Side-chain swaps in a minibinder for a SET domain methyltransferase

The surface that the binder covered consisted mostly of loops, with parts of helices and strands, on a SET domain-containing protein-lysine N-methyltransferase from Acidiferrobacter. The binder, 74 residues long, met it mainly through its third helix. Every structure here was modeled, so each effect on binding is a prediction rather than a measurement.

Target sequence: MIYVRESPQHGRGVFAGECIAAGTTLIRFGGPLLMRAQVDFGDYHLQVGDDLYLGPSGAADDFVNHSCAPNAGFADGLALKALRDIAAHEEITWDYSCAIDEADFPGFPCACGAVSCRGLVRSFRHLEPTVRERLRPWALPYLRDRYRA

Starting binder: MKEELKKFFENIPEVMFDEFEKNKDKSKEEFMEIADKMFDKLEKKFTDPEEKKEIKKYRRFFKSAIFLYHKANN

Computed backbone of the complex, before any changes:
């Protein structure tokens, strides 16, 4: 269903092996559960709570890339689901702001190429209100619950 | 906390954008080393435990931003 593609020139990404219908579970995020103080922030990490992160899983979930116009989002716990039909060999992406909520996270520049690219990926709390409302249904549960309007 | 350090933290987003521009052609590892050296200097200069705690916090988030930047922009 999905595959990792890697190249010295383009890095790693996760891609659809076949057409995938909207609502399909694509991948489940895993890895060791770490307190913030235990996290190596120079390695794969995913914030899953206020002081709680997943570390590297060693599996495909580590390699799913960011887009400001993603085709996937979190709907059931750590399961990433297709937001729409995904064509064969299309790259699977999610919005990284959907799993970051640290008041002092500085953000990073983005050039994902989407027409709607925000230019800057920030903590969920720092997104423009309309962007946050649009993304909230696809954010990790702790964020979806926290920012329930 | 000393006013000098407080101002540095208030300007972290601008500092971060400047560092990304300066280091856009460097490897993730090289950029991480530059960040660590910057925060090493701060920890050496500011010895109060509360100040060190804040410096360590921002070091973590700076490094998180560097990692995610390189992952997101391949």
């Amino acid at each position: 269903m999905i595959y990792v593609r890697e190249s010295p020139q383009h890095g790693r990404g996760v891609f659809a092996g076949e057409c995938i219908a909207a609502g399909t579970t694509l991948i489940r995020f895993g890895g060791p559960l770490l307190m913030r103080a235990q996290v190596d922030f120079g390695d794969y990490h995913l914030q899953v709570g206020d002081d709680l992160y997943l570390g590297p899983s060693g599996a495909a979930d580590d390699f799913v890339n960011h887009s400001c116009a993603p085709n996937a989002g979190f709907a059931d716990g750590l399961a990433l689901k297709a937001l729409r039909d995904i064509a064969a060999h299309e790259e699977i992406t999610w919005d990284y702001s959907c799993a970051i909520d640290e008041a002092d996270f500085p953000g990073f520049p983005c050039a994902c190429g989407a027409v709607s690219c925000r230019g800057l990926v920030r903590s969920f709390r720092h997104l423009e209100p309309t962007v946050r409302e649009r993304l909230r249904p696809w954010a990790l549960p702790y964020l979806r619950d926290r920012y329930r309007a | 906390m000393k006013e000098e350090l407080k101002k540095f933290f208030e300007n972290i987003p601008e500092v971060m954008f400047d560092e990304f521009e300066k280091n856009k052609d460097k490897s993730k590892e090289e950029f991480m080393e530059i960040a660590d050296k910057m925060f090493d200097k701060l920890e050496k200069k500011f010895t109060d435990p509360e100040e060190k705690k804040e410096i360590k916090k921002y070091r973590r988030f700076f490094k998180s931003a560097i990692f995610l930047y390189h992952k997101a922009n391949n």

Each round made swaps in the binder and compared the result with the reference, the best design up to that point.

Round 1. After F67->Y and L68->N, modeled binding moved downward. Tyrosine kept phenylalanine's contacts along the target's G42 to H45, but asparagine lost leucine's hold on target H45 and F105. A polar amide probably suited those aromatic surroundings poorly, though the swaps were not separated.

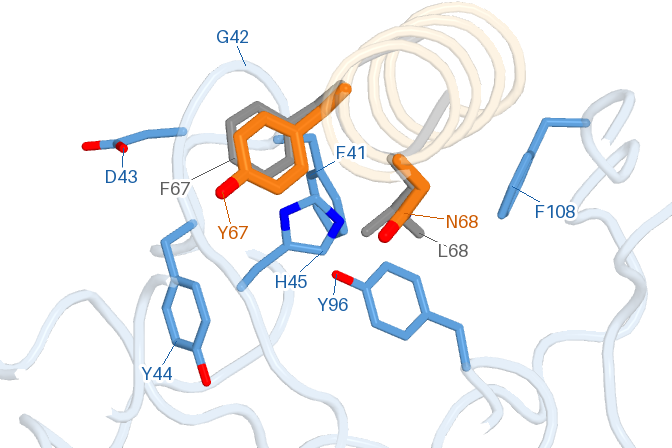
F67->Y and L68->N near target Y44, H45 and Y96, with old side chains gray, new ones orange and target residues blue. Dashes in these pictures mark polar contacts in a single prediction; the text counts only contacts that most of the models share.

Round 2. The variant with F67->V and Y69->H had lower predicted affinity. Valine still lay along the target's G42 to H45, and histidine against its F108 and P109. Elsewhere, binder K71 and N73 lost hydrogen bonds, but the local contacts explained little, and the starting design remained the reference.

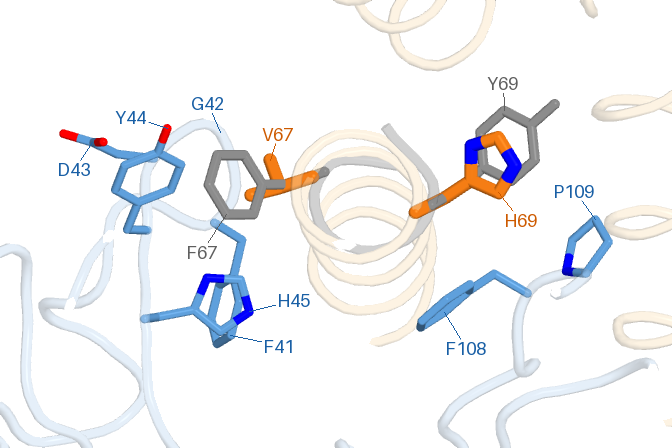
F67->V and Y69->H beside target Y44, F108 and P109.

Round 3. For Y58->H with S64->W, computed binding was higher. Histidine stayed against target D104 without tyrosine's hydrogen bond. Tryptophan kept serine's neighbors, target F41 and F105, and also reached Y53 and I100, while binder R60 gained hydrogen bonds to the target backbone. Filling that hydrophobic hollow was the likelier cause, and the pair became the reference.

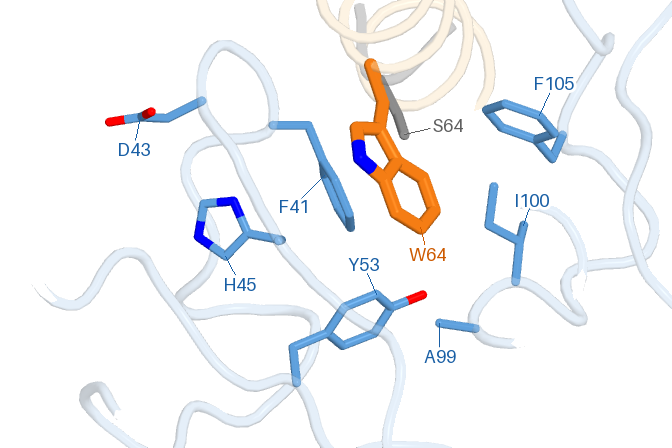
S64->W among target F41, Y53, I100 and F105.

Round 4. With P13->E and M16->L in the first helix, modeled binding moved neither up nor down. Proline had only grazed target P106, whereas glutamate met L120 and formed a salt bridge with R122. Leucine kept methionine's contact with target P106 but lost F108. Gain and loss may have canceled, and neither swap was kept.

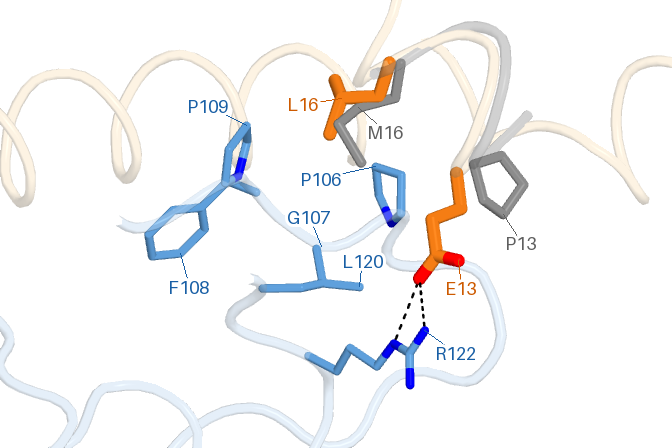
P13->E and M16->L near target P106, F108 and R122.

Round 5. Pairing P13->E with F61->L gave similar predicted affinity. Glutamate again bridged to target R122. In the third helix, leucine retained phenylalanine's contacts with target E102, D104 and F105, but not F41. The reference stood.

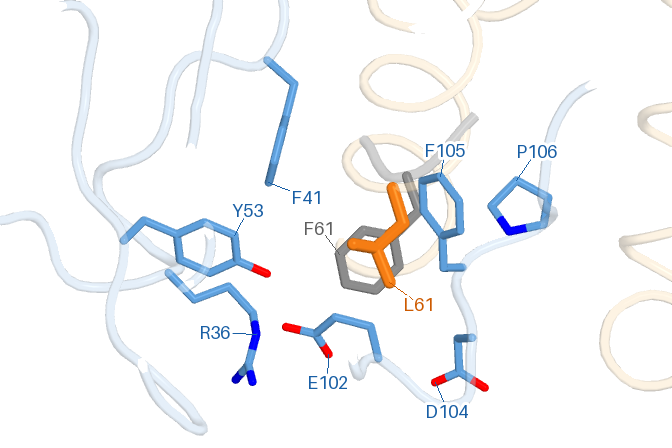
F61->L beside target F41, E102, D104 and F105.

Round 6. For K41->E with F61->L, computed binding held steady. Binder position 41, in the second helix, made no lasting target contact with either charge. Leucine again let go of target F41, suggesting that a smaller hydrophobic side chain sufficed at 61. Neither swap was carried forward.

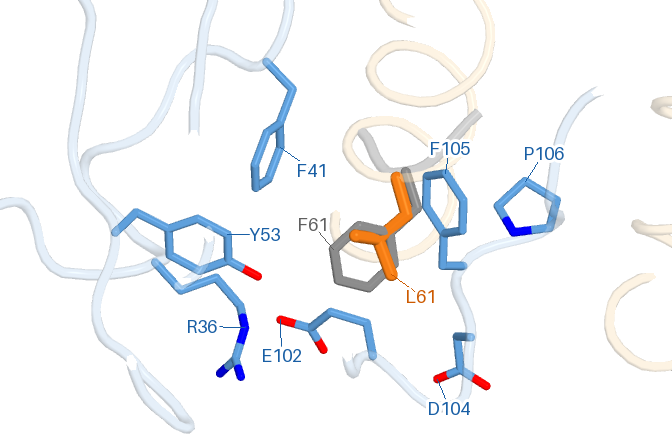
F61->L near target F41, Y53 and F105.

Round 7. After P13->E and F20->L, the model put binding above the reference. Glutamate bridged to target R122, while leucine kept phenylalanine's contact with target P109 and released F108. Since P13->E had brought no net gain with other partners, leucine or the combination may have mattered, although contacts did not show how. This became the reference.

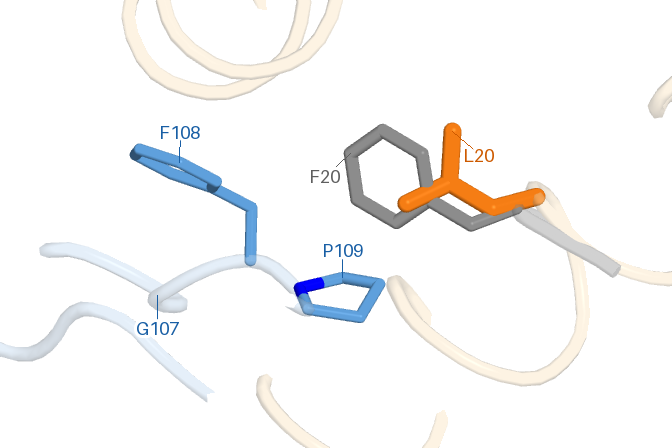
F20->L beside target F108 and P109.

Round 8. The variant with F17->V and F67->V had higher predicted affinity. At 17, valine kept target P109 but left F108 and L120; at 67, it still covered target G42, D43 and Y44. Binder L68 now reached target Y44 and I100, so less bulk may have let the helices settle. F67->V had been part of a decline in round 2, so it could not be credited alone. Both swaps entered the reference.

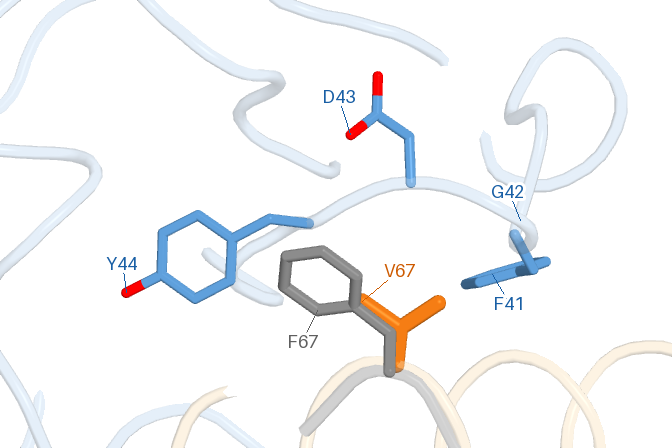
F67->V along target G42, D43 and Y44.

Round 9. For M16->F with K63->W, computed binding was essentially unchanged. Phenylalanine extended methionine's contact from target P106 to F108 and P109, and tryptophan lay against target F41 and G42, where lysine had hardly reached. Binder W64, however, lost its backbone hydrogen bond to target F41, perhaps offsetting the added surface. The reference stayed.

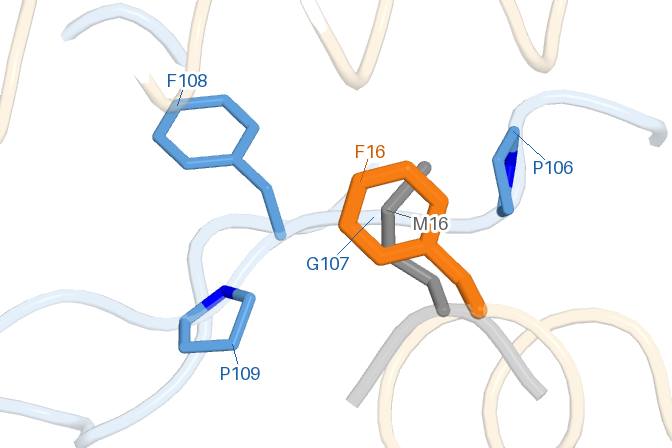
M16->F beside target P106, F108 and P109.

Round 10. With F61->L and W64->R, modeled binding fell. Leucine again lost target F41. Arginine made a hydrogen bond to target Q47 and a salt bridge with E102, but gave up tryptophan's contacts with H45 and Y53. Since F61->L had been tolerated earlier, losing the large ring from the hollow was the probable cause.

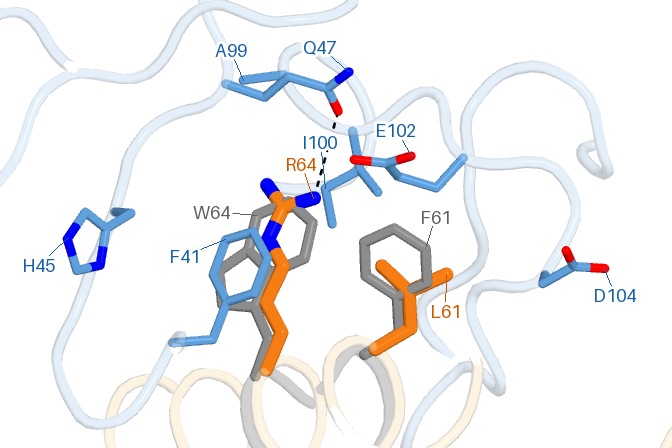
W64->R and F61->L near target F41, H45, Q47 and E102.

Round 11. K71->D with N73->L lowered predicted affinity. Lysine had hydrogen-bonded to target Y96 and the backbone of D62 and V64, whereas the short, acidic aspartate only touched Y44. Leucine lacked the amide with which asparagine had bonded to the backbone of target P109 and A111. Either loss near the third helix's end could have been responsible.

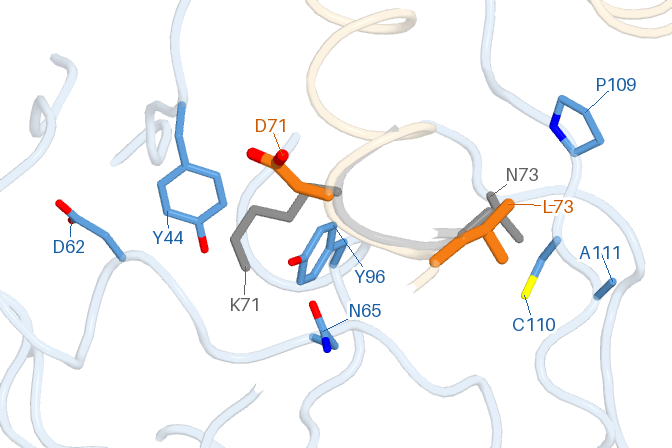
K71->D and N73->L near target D62, Y96, P109 and A111.

Round 12. For Y69->V with N73->I, computed binding was lower. Valine reached target F108 but no longer P109, which tyrosine had also covered. Isoleucine made no stable contact, consistent with position 73 needing a hydrogen-bonding side chain, though both swaps may have contributed.

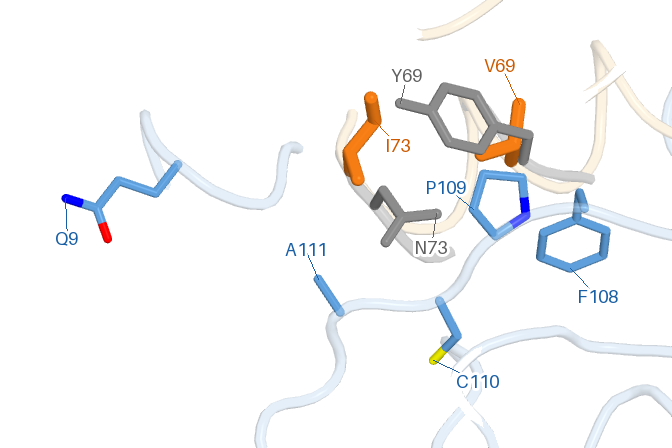
N73->I and Y69->V near target F108, P109 and A111.

Round 13. After R60->K and F62->W, modeled binding moved downward. Lysine kept arginine's hydrogen bonds to the backbone of target R36 and V39 and added A37, while tryptophan, like phenylalanine, rested against target P106. Binder W64 lost its backbone bond to target F41, and L68 lost target I100, but the swapped residues' own contacts offered no explanation.

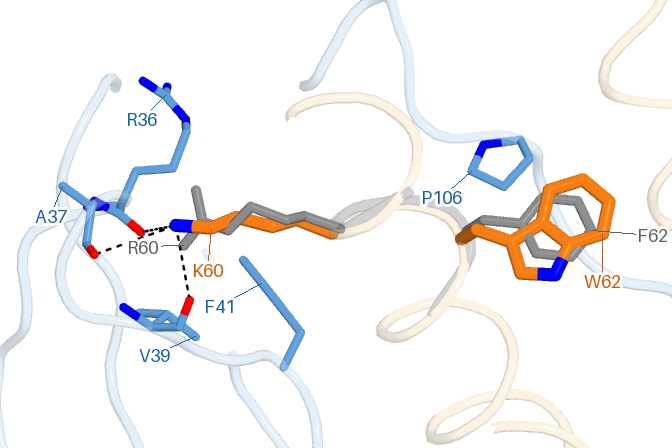
R60->K and F62->W near target R36, V39 and P106.

Round 14. The variant with A65->Y and K71->E had far lower predicted affinity, and the model could not place it reliably on the target. Alanine had fitted against target F105 and P106, where tyrosine may have lacked room. Glutamate could not donate lysine's hydrogen bonds to the target backbone. Without a trustworthy structure, both explanations remained conjecture.

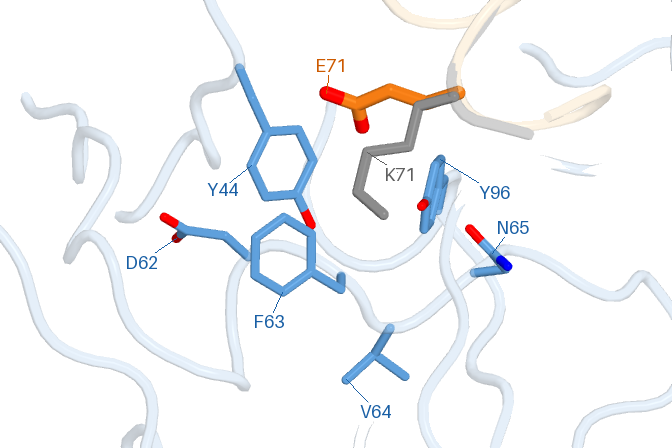
K71->E, with the variant laid onto the earlier design's pose, near target D62, V64 and Y96.

Round 15. For F62->I with A72->P, computed binding dropped. Isoleucine kept phenylalanine's contact with target P106. Alanine had nestled against target H66, Y96 and F108, but proline only brushed N65, and neighboring binder N73 lost its bonds to the target backbone. Proline plausibly distorted the end of the helix.

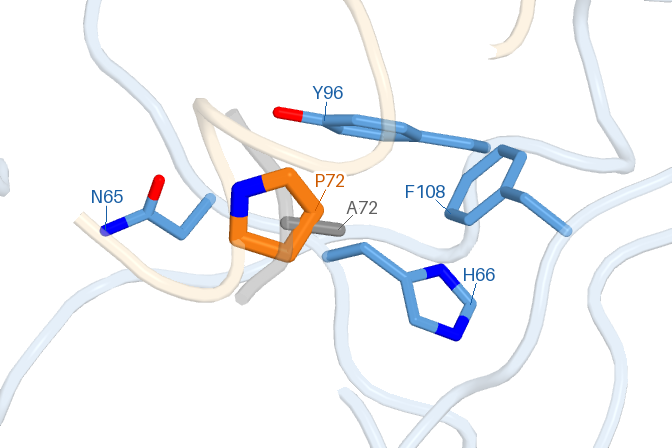
A72->P near target N65, H66, Y96 and F108.

Round 16. With F61->R and L68->E, modeled binding fell steeply. Arginine formed a salt bridge with target E102, but lost F41 and F105 and approached the like-charged R36. Glutamate lost leucine's contacts with target Y44, I100 and F105. Placing charges in this hydrophobic center probably cost far more than the salt bridge returned.

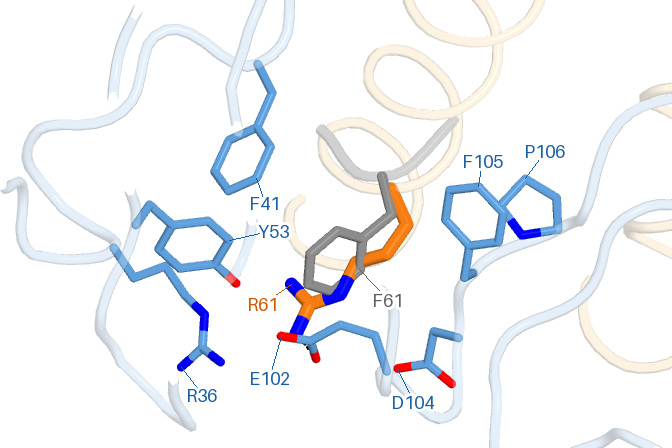
F61->R near target R36, F41, E102 and F105.

Round 17. Y69->N with N73->F gave lower predicted affinity. Asparagine at 69 touched target F108 but lost P109. Phenylalanine at 73 spread over target F108, C110, A111 and C112, yet lacked the former hydrogen bonds to the backbone. The new surface apparently did not repay these losses.

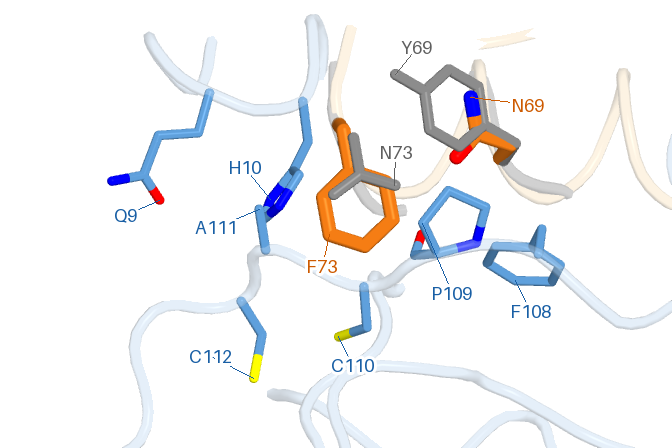
N73->F and Y69->N near target F108, P109, C110 and A111.

The best design overall came from round 8 and carried P13->E, F17->V, F20->L, Y58->H, S64->W and F67->V. It was predicted to bind far better than the start, with a confidently modeled interface.

Final binder: MKEELKKFFENIEEVMVDELEKNKDKSKEEFMEIADKMFDKLEKKFTDPEEKKEIKKHRRFFKWAIVLYHKANN

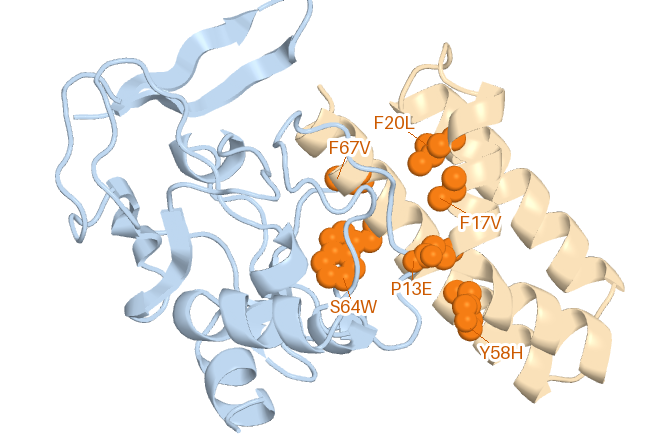
The final complex, with the target pale blue, the binder pale orange and side chains that differ from the start as orange spheres.

So what did this target want? With swaps always paired, single-position lessons remained inferences, but the predictions favored a hydrophobic center on the third helix: tryptophan at 64 among target F41, Y53, I100 and F105, leucine at 68, and phenylalanine or leucine at 61. They favored small alanines at 65 and 72, tyrosine at 69 over target F108 and P109, and hydrogen-bond donors facing the target backbone, namely R60, K71 and N73. Around the edge, the best design had modest aliphatic residues at 17, 20 and 67, phenylalanine at 62 against target P106, and glutamate at 13 opposite target R122.

The predictions disfavored charged or polar replacements for the hydrophobic center, acids at 71, hydrophobic residues at 73, bulk at 65 and proline at 72. Extra contacts or a new salt bridge did not by themselves ensure better predicted binding.